Designing a nanobody against the hydrolase TatD

The target is TatD, a hydrolase from Pseudomonadota. The site is a largely helical surface where nonpolar side chains lie among polar and charged ones. All statements about binding here come from computed structures and outcomes, not from measurements.

Target sequence: MIVYDAHCHLEAVRQINSPRPLAVAAVNLQDIIKLDKYRQQNNLAKIGIGIHPWFIDPEVELINYQQQLIAIIETYQPDFIGECGLDYNKPHFEYQQLLCELHCKLAQHYQLPIIFHCVRAYNQLLQIIARYPTLKGMLHGFNSNSEMARQLTKKNISLGIGSLVTNPNTQIYKSVAKLPLEFILVESDSPFMPMTGQEYSTPDDCLTYATAIANQQQKTQQEITCRVNANWIKLFS

Starting nanobody: QVQLVESGGGLVQPGRSLRLSCAASGYTKSFIYTAWYRQAPGKQRELVASILSEDLALYADSVKGRFTISRDNGKNTVYLQMNSLKPEDTAVYYCNVPFKNYWGQGTQVTVSS

Predicted structure:
């Protein structure tokens, strides 16, 4: 049984045992050439472009970032915007918010799904998203309570669920039973976020995460796999 | 083929205004990303203002608050309203569709104190 991967990075795609639909996100603009080449060689891949909040250059003016993003979107026709968003633990938080909003404006303008990074900034992200009512997207690495999930899903933002769902000490382990299935996506974040005892994660690990969701929701693995794969198709098609 | 023609440049005194126009033909997309650049003698060409839609207009820090980019959908024309002109604004101004590498021939703006 194959679970579609809603978020991974280019390094992961070299180590897939069972080929699957997957969404491969950029962290910086230079990634686009390699991502486009990968997509040309793999018809199951969707690619995204964005400026991850960890890689913001504060010397680049917002107008220049917009020009670069538009040039890439028009030239390469990515399948989604991302990875972008907010990380309160990283510098330039005000500039992060300006760039996050720029990504939202572009995603709405080009009618592309958007993939968010969000660490310790859920309320700020929700305030930005509220201004863009036609967005659809996903918050990658969702690890919060069911009330936060309700706020995101009301704004048409799906919940990317990865390895943390297998760890009893996480908020997502405790909340996943209450989450709306129509907004759940499974992701590896490969090669990052491995399960305990692994050196790195792979897209193949998504089946383990879907199984954990099925157990918590008291549903079959087959039902959860069908639902999360259908959600993947809806978001990335 | 897209063709771009700039107009509206000239010689003005500091503190005055000019309005530049960029007329485009042959552009068929419903979304037109257009930018104004300028190049002063001995300097590199720099991005001044850009517009994708009314909500997606941005400005370089050096001109923010003084320059306004706008579009007339009926005339397929992009404007740059330049207020409170300074000698540092002296340059040849170009309109451009950056992702298609379409450039106009440029229009000279000279702000003489």
């Amino acid at each position: 049984m194959i679970v579609y991967d809603a978020h991974c990075h280019l390094e992961a795609v070299r180590q897939i045992n069972s080929p699957r639909p997957l969404a491969v996100a950029a962290v910086n603009l230079q990634d686009i050439i390699k991502l486009d080449k990968y997509r040309q060689q793999n018809n199951l891949a969707k690619i995204g472009i964005g400026i991850h909040p960890w890689f913001i250059d504060p010397e680049v003016e917002l107008i220049n970032y917009q020009q670069q993003l538009i040039a890439i979107i028009e030239t390469y026709q990515p399948d989604f915007i991302g990875e972008c968003g907010l990380d309160y633990n990283k510098p330039h938080f005000e500039y992060q918010q300006l760039l996050c909003e720029l990504h939202c404006k572009l995603a709405q303008h080009y009618q592309l799904p958007i993939i968010f990074h969000c660490v310790r900034a859920y309320n700020q992200l929700l305030q930005i998203i509220a201004r863009y009512p036609t967005l659809k997207g996903m918050l990658h690495g969702f690890n919060s309570n069911s009330e936060m999930a309700r706020q995101l899903t009301k704004k048409n933002i799906s919940l990317g669920i990865g390895s943390l769902v297998t760890n009893p000490n996480t908020q997502i382990y405790k909340s996943v039973a209450k989450l709306p299935l129509e907004f759940i996506l499974v992701e590896s974040d490969s090669p990052f976020m491995p399960m305990t005892g692994q050196e790195y994660s792979t897209p193949d690990d998504c089946l383990t995460y879907a199984t954990a969701i099925a157990n918590q929701q008291q549903k079959t693995q087959q039902e959860i796999t069908c639902r999360v794969n259908a959600n993947w198709i809806k978001l990335f098609s | 083929q897209v063709q771009l023609v700039e107009s509206g440049g000239g010689l003005v005194q500091p503190g005055r205004s000019l309005r530049l126009s960029c007329a485009a033909s042959g552009y068929t997309k419903s979304f037109i990303y257009t930018a104004w650049y300028r190049q002063a003698p001995g300097k590199q060409r720099e991005l001044v203002a850009s517009i994708l839609s009314e909500d997606l207009a941005l400005y370089a820090d050096s001109v923010k608050g003084r320059f306004t980019i706008s579009r007339d959908n009926g005339k397929n024309t992009v404007y740059l309203q330049m207020n409170s002109l300074k000698p540092e604004d002296t340059a040849v101004y170009y309109c451009n569709v950056p992702f298609k590498n379409y450039w106009g021939q440029g229009t000279q703006v000279t702000v003489s104190s």

Residues are numbered sequentially along each chain, without an antibody numbering scheme. The nanobody's Y33 (CDR1) lies against target Q67 and I70, and its framework Y37 hydrogen-bonds to Q67. In CDR2, S50 hydrogen-bonds to target Q66, L52 meets I70, H109 and Y110, L56 meets K105 and H109, and L58 covers L62, I63 and Q66. In CDR3, P98 touches target Q67, while F99 rests on I70, A71 and E74. This design is the current lead until a candidate outperforms it.

The first candidate, L58N+P98R, is predicted to diminish binding greatly. It cannot be placed reliably on the target. The polar asparagine may cover target L62 and I63 poorly, or arginine may not fit beside Q67.

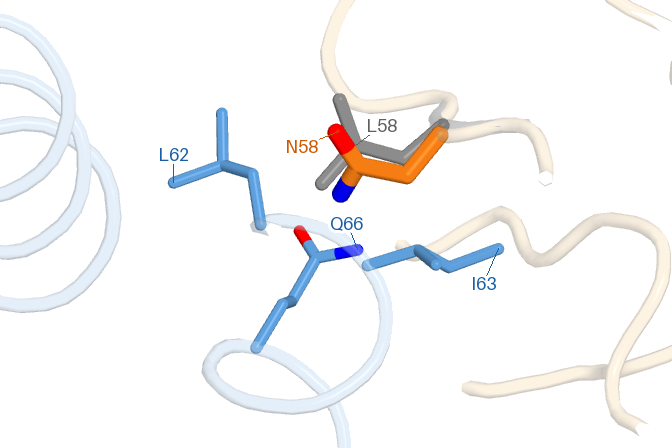
L58N laid onto the earlier pose near target L62, I63 and Q66, with the old side chain gray, the new one orange and target residues blue. In every panel, a dashed line is a polar contact in that particular model; the description keeps to bonds found in a majority of the models.

With L52R+L56I, predicted binding falls sharply. No dependable pose emerges. Arginine brings charge to where leucine met target I70, H109 and Y110, while isoleucine changes the shape facing K105, so either mutation could be responsible.

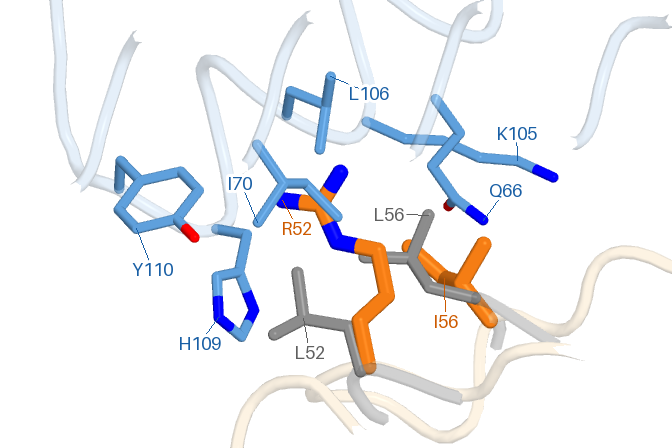
L52R+L56I laid onto the earlier pose near target I70, K105, H109 and Y110.

K29R+I32K is predicted to boost binding. Neither CDR1 position touches the target consistently before or after, so contacts do not explain the gain. Both mutations enter the current lead.

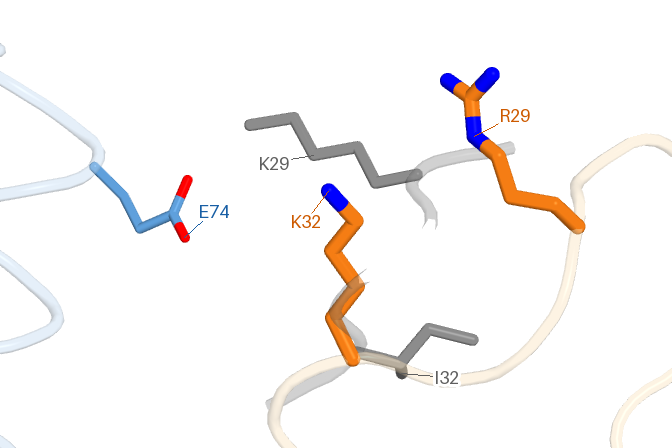
K29R+I32K with target E74.

For Y33F+L52R, the prediction is greatly diminished binding. The pose is again uncertain. Phenylalanine keeps the ring that lay on target Q67 and I70 but lacks the hydroxyl. The recurrence of L52R casts suspicion on the arginine without isolating it.

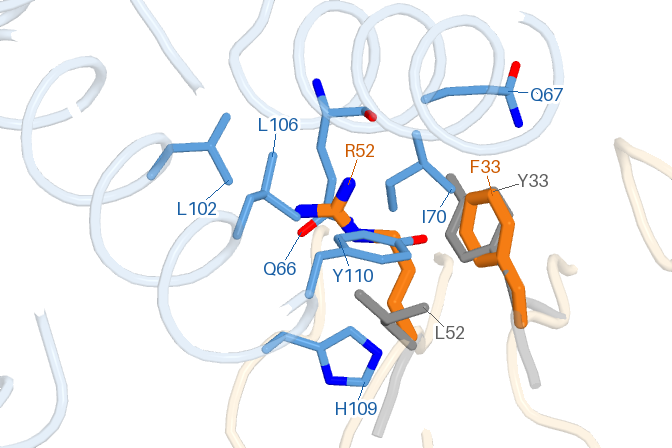
Y33F+L52R laid onto the earlier pose near target Q67, I70, H109 and Y110.

L58F+F99Y leaves predicted binding essentially unchanged. F58 keeps target I63 and Q66 and trades L62 for L102, while Y99 holds no lasting contact. Nanobody Y33 gains a hydrogen bond to Q66, but Y37 loses its bond to Q67. Gains and losses may cancel, and the current lead stays.

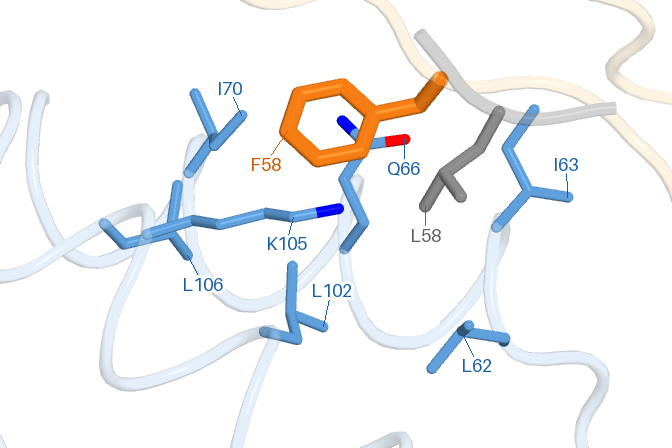
L58F with target L62, I63, Q66 and L102.

Y33M alone is predicted to diminish binding. Methionine still reaches target Q67 and I70, which suggests that a flexible chain covers them less well than a flat, rigid ring.

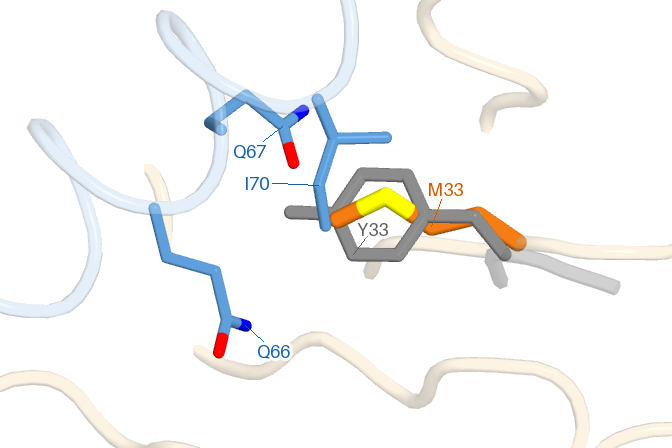
Y33M with target Q66, Q67 and I70.

At the same position, Y33D is predicted to diminish binding severely. The nanobody has no convincing placement. Aspartate is short and charged, probably a worse partner for the nonpolar target I70 than either tyrosine or methionine.

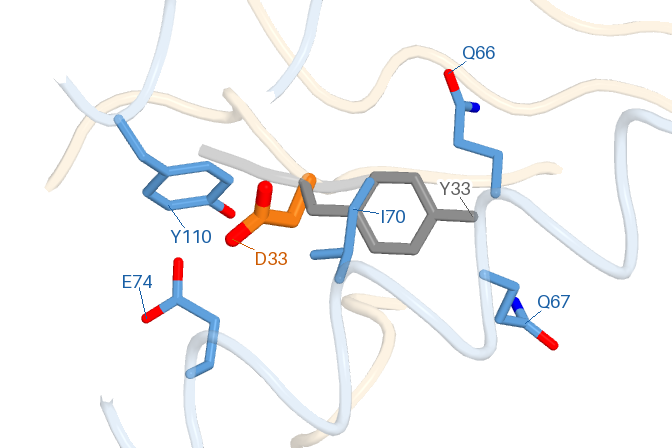
Y33D laid onto the earlier pose near target Q66, Q67 and I70.

A large predicted loss of binding follows from L52Q+S53L. The pose is unresolved. Glutamine puts a polar amide where leucine met target I70 and Y110, and the new leucine adds bulk where S53 only grazed H109. Their effects cannot be separated.

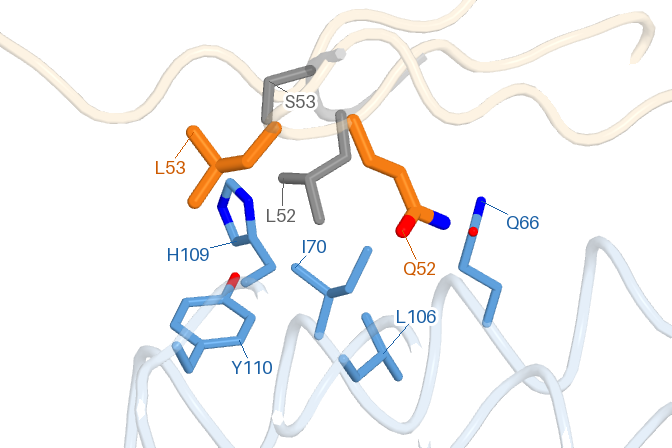
L52Q+S53L laid onto the earlier pose near target I70, H109 and Y110.

Y59Q, in CDR2, is predicted to boost binding greatly. Tyrosine only brushed target E61 and I63, and glutamine only brushes I63, so these contacts do not account for the gain. This candidate becomes the current lead. In its model, nanobody Y33 hydrogen-bonds to target Q67, D55 makes a backbone hydrogen bond with K105, L56 also reaches L106, and F99 lies on Q67, I70 and A71.

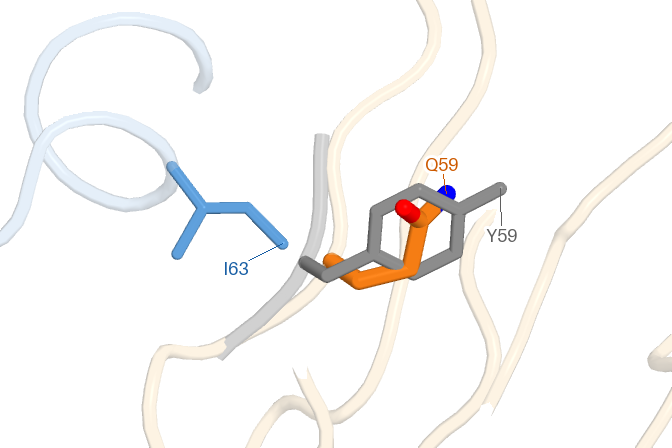
Y59Q with target I63.

Y33D+L56I is predicted to diminish binding steeply. No trustworthy pose is found. Aspartate removes the ring and hydroxyl that engaged target Q67 and I70. Because Y33D was already damaging alone, this says little about isoleucine.

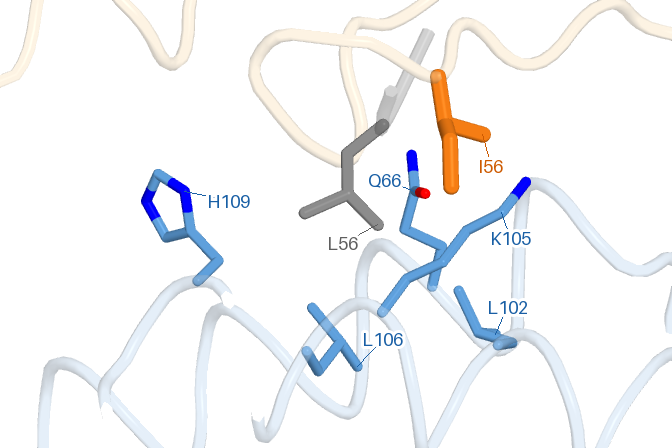
L56I laid onto the earlier pose near target K105, L106 and H109.

L56I+L58I is predicted to diminish binding by a wide margin. I56 keeps target K105, L106 and H109, and I58 keeps L62 and I63 but loses Q66. The hydrogen bonds from nanobody Y33 to Q67, S50 to Q66 and D55 to K105 disappear. Isoleucine branches closer to the backbone than leucine, so one or both mutations may unsettle the fit despite remaining hydrophobic.

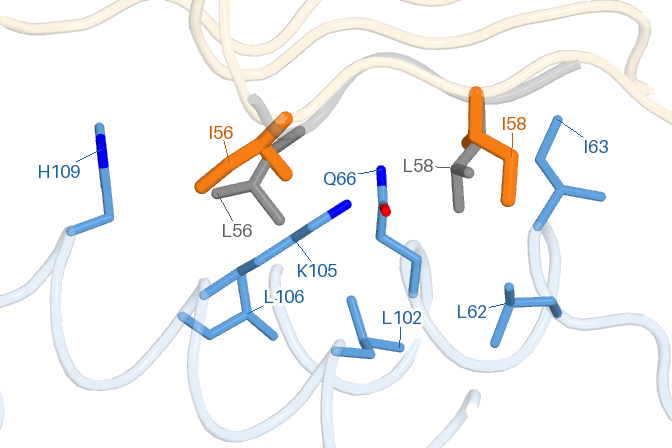
L56I+L58I with target L62, I63, Q66, K105, L106 and H109.

Under L52N+L56I, predicted binding is greatly diminished. The pose cannot be pinned down. Asparagine is probably too polar to replace leucine against target I70 and Y110, although L56I may share the blame.

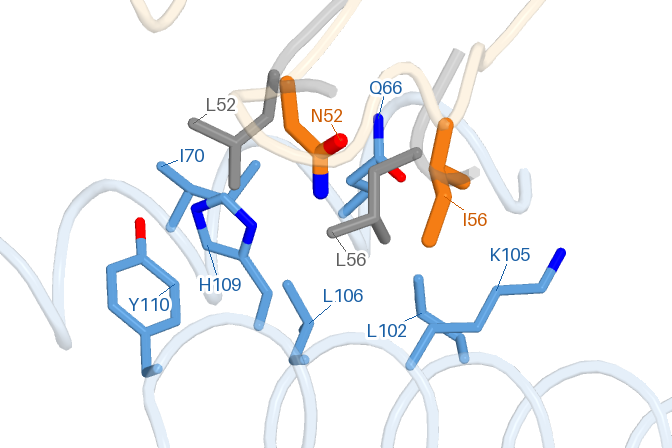
L52N+L56I laid onto the earlier pose near target I70, K105, H109 and Y110.

L56Y+F99G brings a large predicted drop in binding. Y56 keeps target K105 but exchanges L106 and H109 for L102, and glycine gives up the contacts of F99. Nanobody Y33 and Y37 lose their hydrogen bonds to Q67, and L52 leaves I70, suggesting a shifted interface.

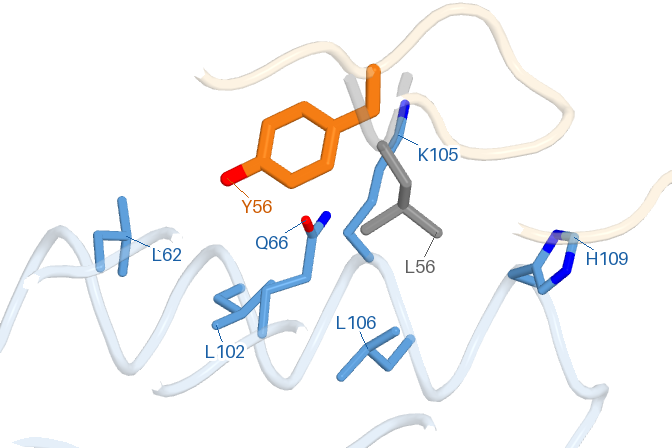
L56Y with target L102, K105, L106 and H109.

L56Y+F99N is also predicted to diminish binding greatly. N99 touches target E74 and hydrogen-bonds to T75, but leaves Q67, I70 and A71. Y56 again moves to L102, and nanobody Y33 and Y37 again lose their bonds to Q67. The shared tyrosine may be the cause, though both candidates also remove a hydrophobic side chain at position 99.

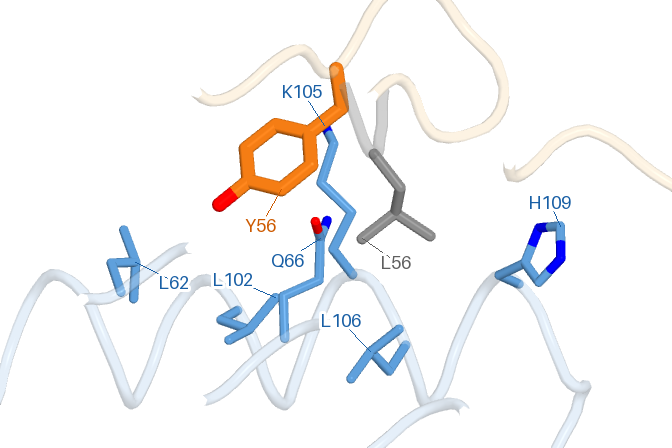
L56Y with target L62, L102, K105, L106 and H109.

T34V+F99L is predicted to boost binding. Position 34, in CDR1, has no lasting target contact as either residue. L99 keeps target A71 and meets E74 in place of Q67 and I70. Leucine may fit this edge better, or valine may steady the nanobody from within. Both mutations are kept.

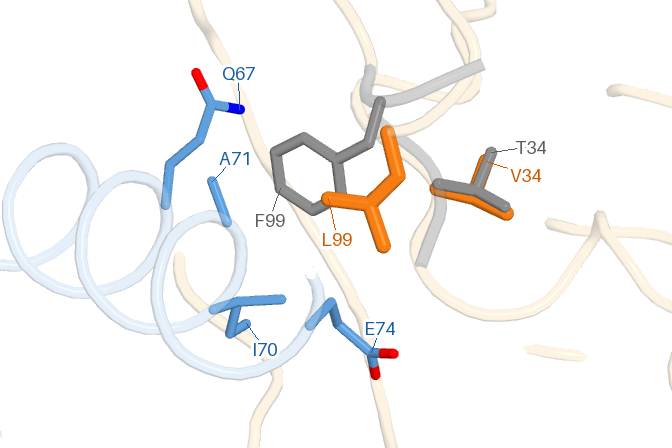
T34V+F99L with target Q67, I70, A71 and E74.

The best design overall carries K29R+I32K+T34V+Y59Q+F99L. It has a confidently modelled interface and is predicted to bind far better than the starting nanobody.

Final nanobody: QVQLVESGGGLVQPGRSLRLSCAASGYTRSFKYVAWYRQAPGKQRELVASILSEDLALQADSVKGRFTISRDNGKNTVYLQMNSLKPEDTAVYYCNVPLKNYWGQGTQVTVSS

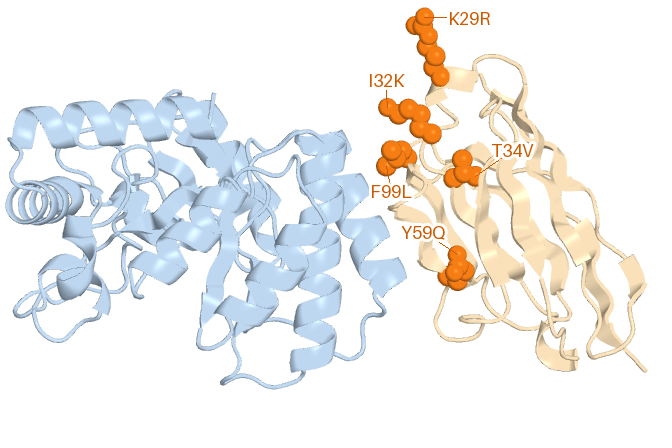
The final complex, with the target pale blue, the nanobody pale orange and side chains that differ from the start as orange spheres.

For this target, the predictions favor nonpolar cover flanked by hydrogen bonds. Nanobody Y33 supplies a ring against target I70 and, with Y37, hydrogen bonds to Q67, while S50 bonds to Q66 and D55 to K105. Leucines suit position 52 against target I70, H109 and Y110, position 56 against K105, L106 and H109, and position 58 against L62, I63 and Q66. Position 99 accepts leucine beside target A71 and E74. At the margins, the predictions favor Q59 and the pairing of R29 with K32, for reasons the contacts leave open.

The predictions disfavor methionine and especially aspartate at nanobody position 33. They also disfavor candidates with polar or charged residues at 52, isoleucine or tyrosine at 56, asparagine or isoleucine at 58, and glycine or asparagine at 99, though these mutations appear only in pairs and their individual costs remain uncertain.